# Fitting a nanobody to an acidic phosphatase surface

How can a binder cover greasy side chains when carboxylates lie all around them? Burying a hydrophobic patch is favorable, but stripping water from a nearby charge is costly unless a new partner replaces it. This site on an Actinomycetes serine/threonine protein phosphatase poses that problem.

Target sequence: MSIPSRADRPAPEDVFDHLRREDGEHVGYIEMTADGRFIPYDRLWVRRGGAMELDEAEAALDEVGLRFLAEDWLLQEADESAGEATWTRVRIREVHRDRVVVARAMEDLSANVAKAVDLVGGIELPLPTTRLRPAR

Starting nanobody: QLQLVESGGGLVQPGGSLRLSCEASGFPISRLPMYWYRQAPGKQRELVAFISREGITNYADSVKGRFTISRDNAKNTVYLQMNSLRPEDTAIYYCVTLIKERGLIPRYWGKGTPVTVSS

Co-folded model of the target and the binder:
Amino acid sequence: MSIPSRADRPAPEDVFDHLRREDGEHVGYIEMTADGRFIPYDRLWVRRGGAMELDEAEAALDEVGLRFLAEDWLLQEADESAGEATWTRVRIREVHRDRVVVARAMEDLSANVAKAVDLVGGIELPLPTTRLRPAR
Amino acid sequence: QLQLVESGGGLVQPGGSLRLSCEASGFPISRLPMYWYRQAPGKQRELVAFISREGITNYADSVKGRFTISRDNAKNTVYLQMNSLRPEDTAIYYCVTLIKERGLIPRYWGKGTPVTVSS
Repeated sequence: MSIPSRADRPAPEDVFDHLRREDGEHVGYIEMTADGRFIPYDRLWVRRGGAMELDEAEAALDEVGLRFLAEDWLLQEADESAGEATWTRVRIREVHRDRVVVARAMEDLSANVAKAVDLVGGIELPLPTTRLRPAR
Repeated sequence: QLQLVESGGGLVQPGGSLRLSCEASGFPISRLPMYWYRQAPGKQRELVAFISREGITNYADSVKGRFTISRDNAKNTVYLQMNSLRPEDTAIYYCVTLIKERGLIPRYWGKGTPVTVSS
């Protein structure tokens, strides 16, 4: 059983977007703490370090980048009933500030036959989420 | 629009004191977190002191107990009182703030004021 810490994002007034200097991509968020230090979060709102200096937080997010878009993930199925999780291989299709859209591998295989993702839908998850983990 | 101008640096003997000032124009500092950073020749910039909008302070371990940051919102000015100065405190001192703009946090730096501690 996971602790749902990802449901508690930092207060909006203390959070800033971080754009990677090289290309202007939005690679994460930075929270300013009360004592003037900074906590980096990636685009999935995963915390990427403790409180640190701003330059360090920026570098940590530049290092993480948007690699999650090129990776396979495991999705915990929404209709599990008896406490046994079923984990399905998915890819991340869209990332928004407060949600992510994923697609199952079978939907990717069927995309050119029928727009299966549109017809069966991508799966939308609020961010942060405990239902996604790296497939490794 | 925001400009930060440091002053008060100079040459001082070890054990001496200096008070640095950072006068802001173009934006009220009452709404800003304020930082002092320093950079010694050939070294990376490092945090020295921080004061929040609410008056919460934080200091680098190397200056804790010797330096005091304060703000005077009426004069739109931040101070760094530096006591018991050591040669290791020799650096250019910068006043720095951050303003949230359209979800981003651009940095604003002063020109710097040099401090030399030499026996």

All structures and binding effects here are computed, not measured, and may be mistaken. Numbering runs sequentially along each chain, with no antibody scheme. Each variant modifies the incumbent, the best design so far, and residues belong to the binder unless assigned to the target.

## CDR2 and the CDR3 loop

You need a binder at least as good as the incumbent. Does F50H+K100R clear that bar?

Result: No, it is predicted to fall far short. In the incumbent, Phe50 rests against target Met32, Asp35 and Gly36, while Lys100 hydrogen-bonds to the backbone of target Pro12 and Val15 and touches target Phe16. The variant cannot be placed reliably. Both substitutions keep some of the original chemistry, and the contacts do not explain why this pair fares so badly here.

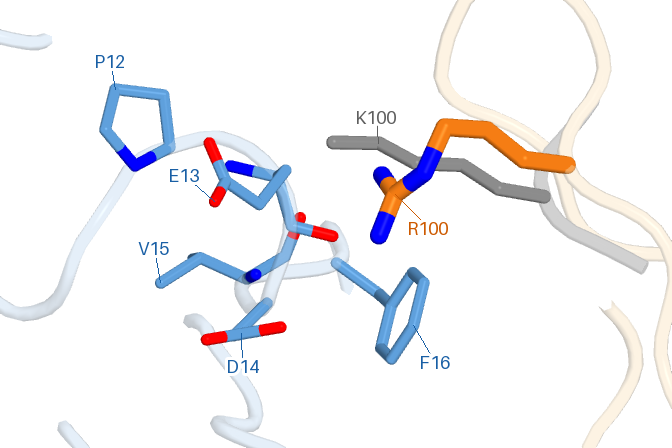
K100R overlaid on the earlier pose, with the old side chain gray, the new one orange and target Pro12 through Phe16 blue. These views use one predicted model apiece and draw its polar contacts as dashes; the text goes by what most predictions agree on, which may be fewer bonds.

Which tag fits I56W+L98W: better, worse or tie?

Result: Worse, by a large predicted margin. Ile56 only grazes target Ala34, but Leu98 nestles against target Phe38 and Leu54. With both tryptophans, no convincing complex emerges. Crowding by a bulky indole is plausible, though neither position can be singled out.

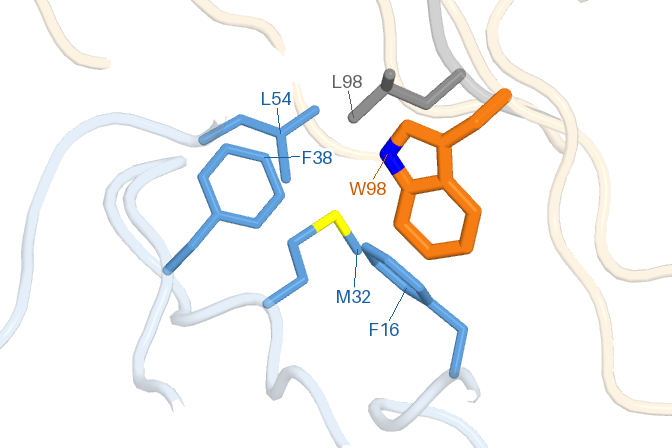
L98W beside target Phe16, Met32, Phe38 and Leu54.

Would the nanobody bind better or worse after F50K+I56S?

Result: Much worse, according to the prediction. Lysine replaces the ring lying on target Met32, Asp35 and Gly36, and serine shortens the side chain near target Ala34. The binding geometry becomes uncertain. A flexible, charged chain may be a poor stand-in for a flat ring.

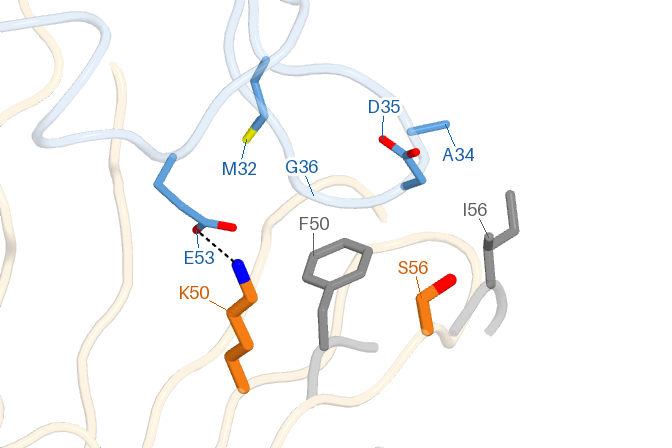
F50K+I56S near target Met32, Ala34, Asp35, Gly36 and Glu53.

Is L98V+I105L at least as good as the incumbent?

Result: Yes, it is expected to roughly match it. The shorter Val98 gives up packing against target Phe38 and merely brushes target Met32 and Leu54. Leu105 keeps the isoleucine's contact with target Phe16 and also reaches target Phe38, so one substitution may offset the other. A tie leaves the starting design in place.

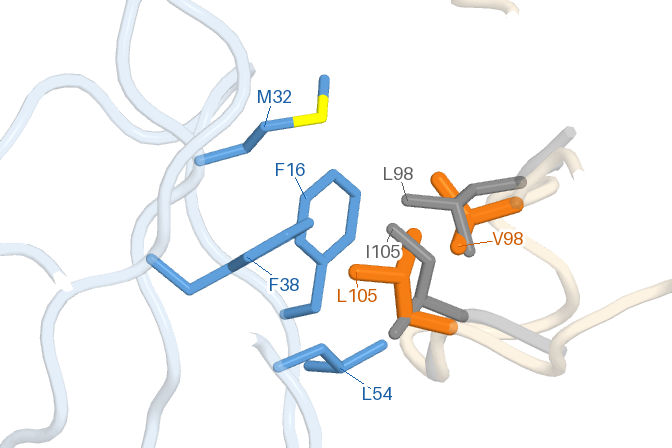
L98V+I105L among target Phe16, Met32, Phe38 and Leu54.

Better, worse or tie: where does E54T+L104P belong?

Result: Worse, as modelled. Position 54 has no lasting target contact before or after. Leu104 lies against target Asp17 and Leu19, whereas Pro104 keeps only the latter. Hydrogen bonds also vanish between the backbones of Gly103 and target Asp17, and between Lys100 and the target Val15 backbone. Proline's restricted geometry probably bends the loop out of alignment.

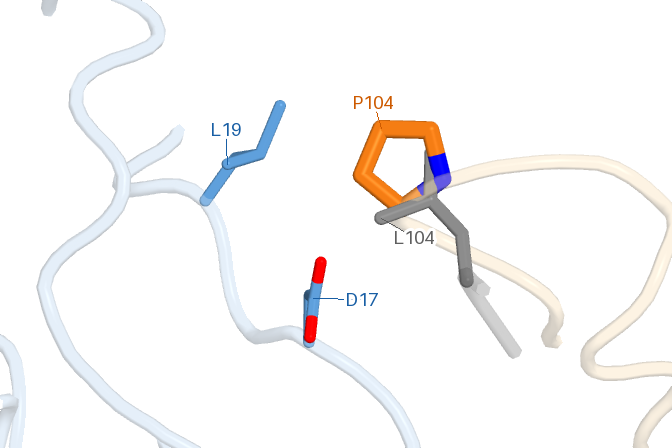
L104P next to target Asp17 and Leu19.

Would binding improve or suffer after K100D+L104F?

Result: It is predicted to suffer greatly. Aspartate cannot donate the hydrogen bonds that Lys100 gives the target backbone, and it brings negative charge to an acidic stretch. Phenylalanine adds bulk where Leu104 meets target Asp17 and Leu19. Either could contribute, and there is no trustworthy pose to inspect.

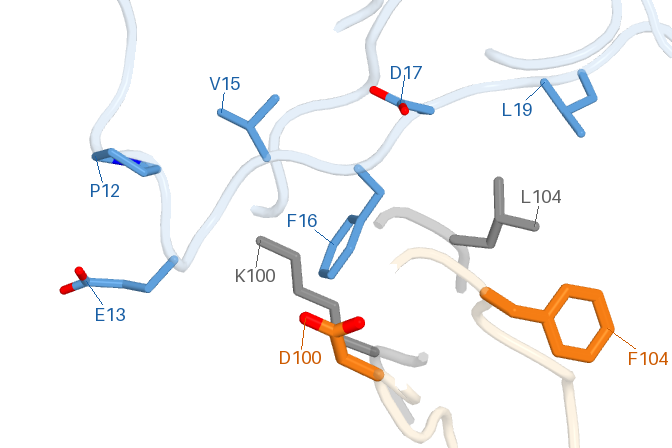
K100D+L104F overlaid on the earlier pose, near target Pro12, Val15, Phe16, Asp17 and Leu19.

## The target's helix and Gly36 loop

Does I105L+R107E reach the standard set by the incumbent?

Result: No, the prediction puts it far below. Arg107 lies along target Leu54 and forms salt bridges with target Asp55 and Glu58, while Ile105 touches target Phe16. The variant finds no dependable placement. Because I105L appeared in a tie, the likelier cause is glutamate facing like charges on the helix.

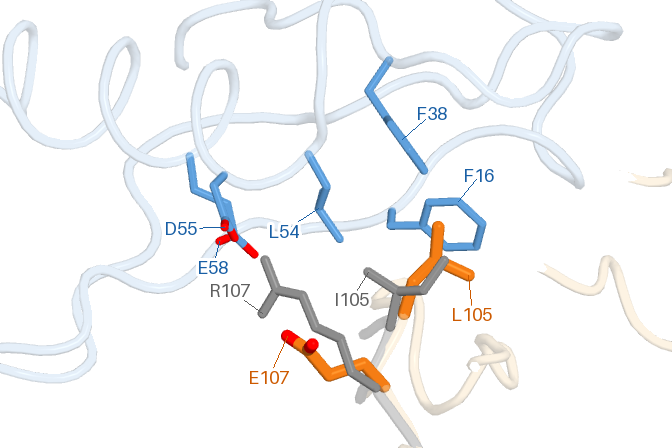
I105L+R107E overlaid on the earlier pose, with target Phe16, Phe38, Leu54, Asp55 and Glu58.

How would you tag Y35R+L104I: better, worse or tie?

Result: Worse, in the calculation. Tyr35 hydrogen-bonds to the backbone of target Gly36 and leans on that residue and target Phe38. Arginine can donate hydrogen bonds but lacks the aromatic ring, and isoleucine shifts the branching beside target Asp17 and Leu19. The new arrangement is too uncertain to separate these effects.

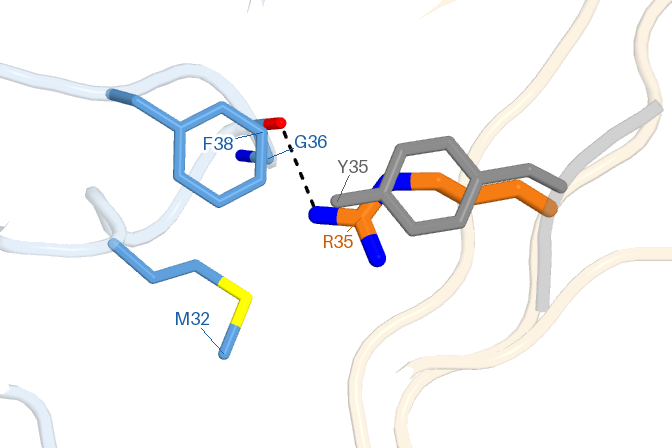
Y35R beside target Met32, Gly36 and Phe38.

Would the nanobody hold on better or worse after N58D+R107I?

Result: Far worse, the prediction suggests. Asn58 touches target Asp35 and hydrogen-bonds to its backbone, so aspartate would set one acid beside another. Isoleucine cannot replace the salt bridges of Arg107. No clear binding mode remains, perhaps because both substitutions make the binder more negative against an acidic surface.

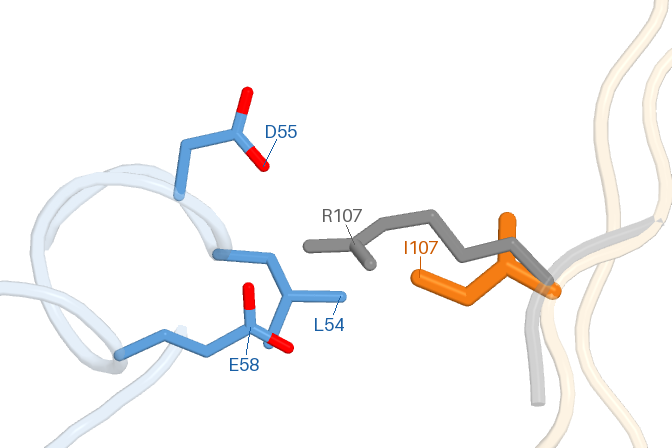
R107I overlaid on the earlier pose, facing target Leu54, Asp55 and Glu58.

Does Y35F+F50D at least equal the incumbent?

Result: No, it is computed to miss by a wide margin. Phe35 lacks the hydroxyl for bonding to target Gly36, and Asp50 swaps a ring for a carboxylate near target Asp35. Repulsion and lost packing are reasonable suspects, but the variant's own contacts cannot be established.

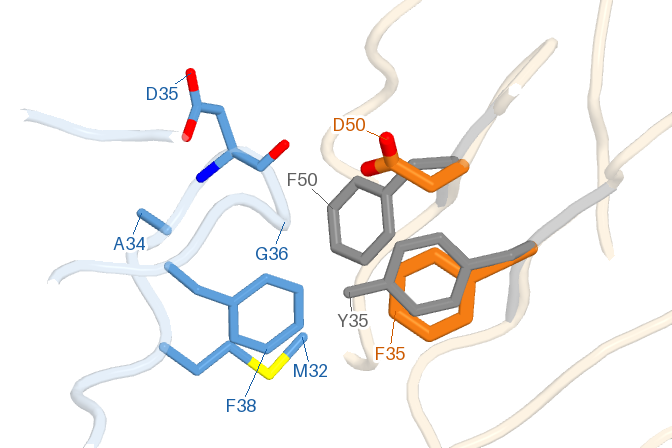
Y35F+F50D overlaid on the earlier pose, near target Met32, Asp35, Gly36 and Phe38.

## CDR2 and the polar contacts of CDR3

Is F50H+G103N better, worse or a tie?

Result: Better, as predicted, and it becomes the incumbent. His50 trades the packing of Phe50 for a hydrogen bond to the backbone of target Asp35. Asn103 preserves glycine's backbone bond with target Asp17 and adds packing against it. Elsewhere, Ile56 settles onto target Asp35, Tyr35 loses its packing against target Gly36 and Phe38, and Tyr37 loses its bond to target Glu53. F50H fares badly in its earlier pairing, so the accompanying substitution evidently matters.

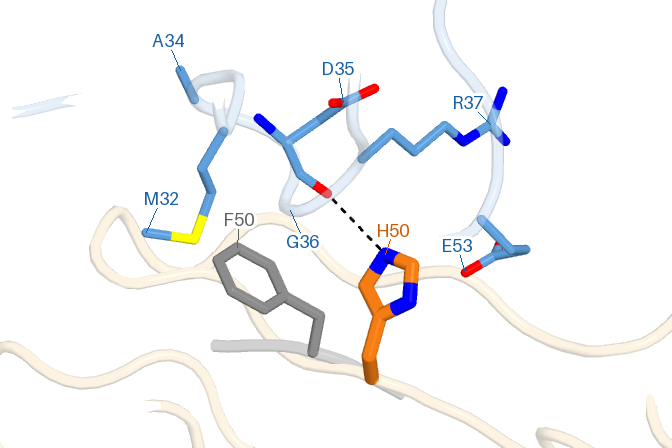
F50H among target Met32, Ala34, Asp35, Gly36, Arg37 and Glu53.

Would this new incumbent bind better or worse after R53Q+R107F?

Result: Much worse, by the computed comparison. Arg53 forms a salt bridge with target Asp14, and Arg107 pairs with target Asp55 and Glu58. The neutral replacements yield no reliable complex. Phenylalanine might still cover target Leu54, which points toward lost charge pairing as the problem.

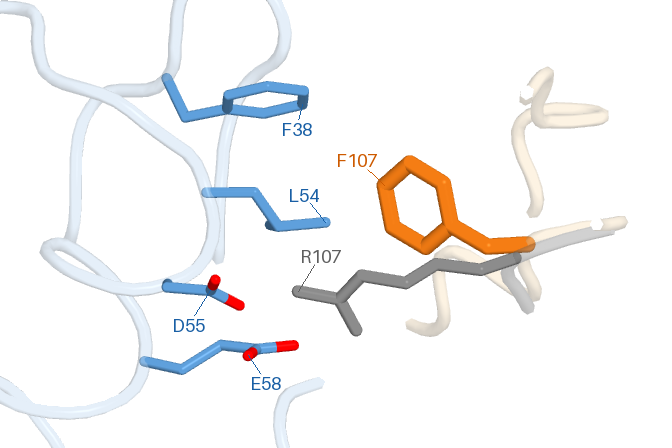
R107F overlaid on the earlier pose, with target Phe38, Leu54, Asp55 and Glu58.

Does S52I+N58S clear the incumbent's bar?

Result: No, it is expected to fall far short. Ser52 hydrogen-bonds to the backbone of target Ala34 and touches target Asp35. Ile52 loses that bond and presses against target Asp35 and Gly36. Position 58 goes from skimming target Arg37 to hydrogen-bonding with target Glu53. A branched hydrophobe may suit this polar loop poorly, but the contacts hardly explain so large a drop.

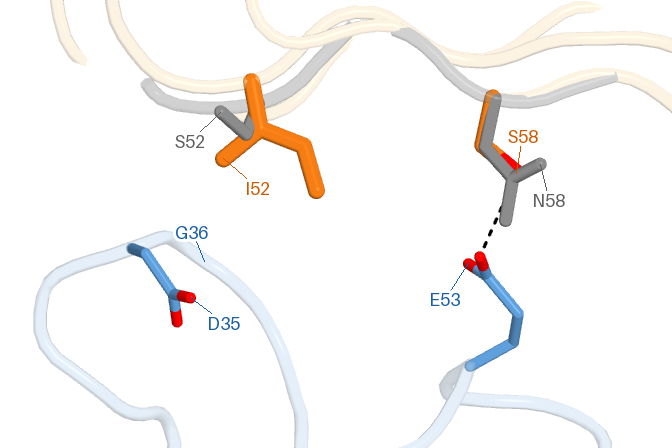
S52I+N58S with the old binder overlaid on the new pose, near target Asp35, Gly36 and Glu53.

## CDR1 and the target's Phe16 strand

Which label suits R31K+I105M: better, worse or tie?

Result: Better, in the prediction, and both substitutions carry forward. Neither arginine nor lysine at position 31 engages the target steadily. Met105 rests on target Phe16 as isoleucine does, and Tyr35 regains its packing against target Phe38. Flexible methionine may let the surfaces fit more closely, though an indirect effect of Lys31 remains possible.

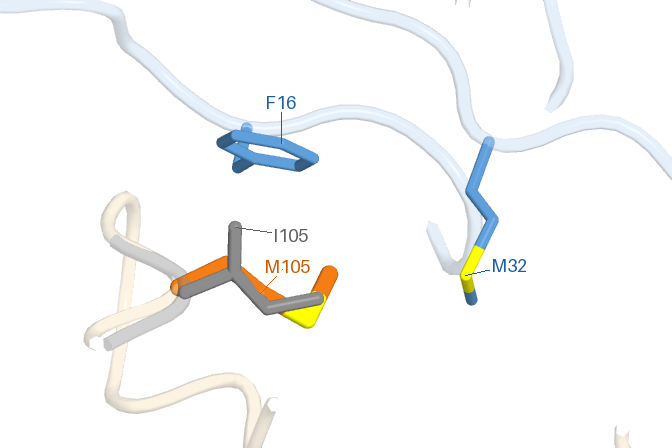
I105M beside target Phe16 and Met32.

Would binding be better or worse after I29F+K100R?

Result: Better, as modelled, so this variant takes over. Position 29 makes no persistent target contact with either side chain. Lys100 bonds to the backbone of target Pro12 and Val15, while Arg100 reaches that of target Glu13 and Val15.

Other contacts shift too. Tyr37 gains packing and a hydrogen bond with target Asp55, and His50 bonds to target Glu53 while releasing the target Asp35 backbone. Pro33 leaves target Met32, and Ser52 loses its bond to target Ala34. His50 and Arg100, so unfavorable together in the starting background, now coexist, suggesting that their value depends on the surrounding sequence.

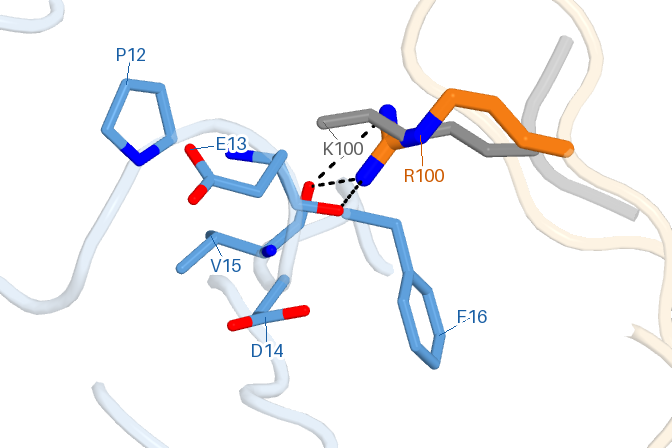
K100R alongside target Pro12 through Phe16.

## The whole interface

The best design carries I29F+R31K+F50H+K100R+G103N+I105M. It has a confidently modelled interface and is predicted to bind far better than the start.

Final sequence: QLQLVESGGGLVQPGGSLRLSCEASGFPFSKLPMYWYRQAPGKQRELVAHISREGITNYADSVKGRFTISRDNAKNTVYLQMNSLRPEDTAIYYCVTLIRERNLMPRYWGKGTPVTVSS

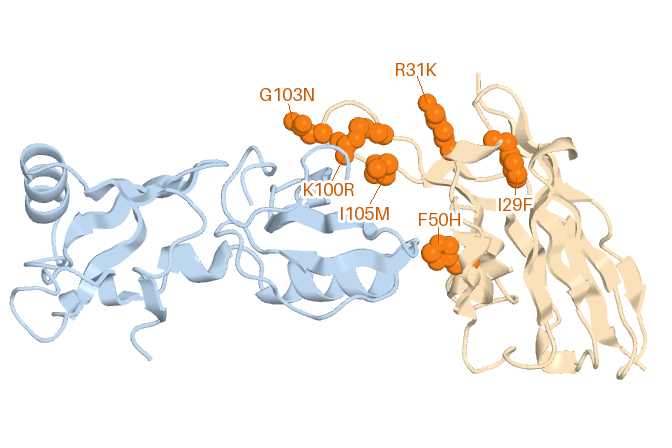
The final complex, with the target pale blue, the binder pale orange and side chains that differ from the start as orange spheres.

## What this target wants

The predictions favor a CDR3 that combines positive charge, backbone pairing and moderate hydrophobic bulk. Arg107 pairs with the acidic helix, while lysine or, in a suitable background, arginine at 100 donates hydrogen bonds to the target backbone. Asn103 keeps the backbone link to target Asp17 and adds packing. Leu98, Leu104 and Met105 cover target Phe38, Leu54, Leu19 and Phe16.

In CDR2 and the framework, they favor hydrogen-bonding side chains facing acids: His50 and Asn58 toward target Glu53, and Tyr37 toward target Asp55. Leu47 and Ile56 supply packing alongside.

They disfavor variants that remove Arg107, put aspartate at 50, 58 or 100, or abandon the ring at 50. Proline at 104, tryptophans at 56 and 98, isoleucine at 52 and replacements for Tyr35 also accompany predicted losses. Because substitutions come in pairs throughout, each preference is an inference to recheck in a new background.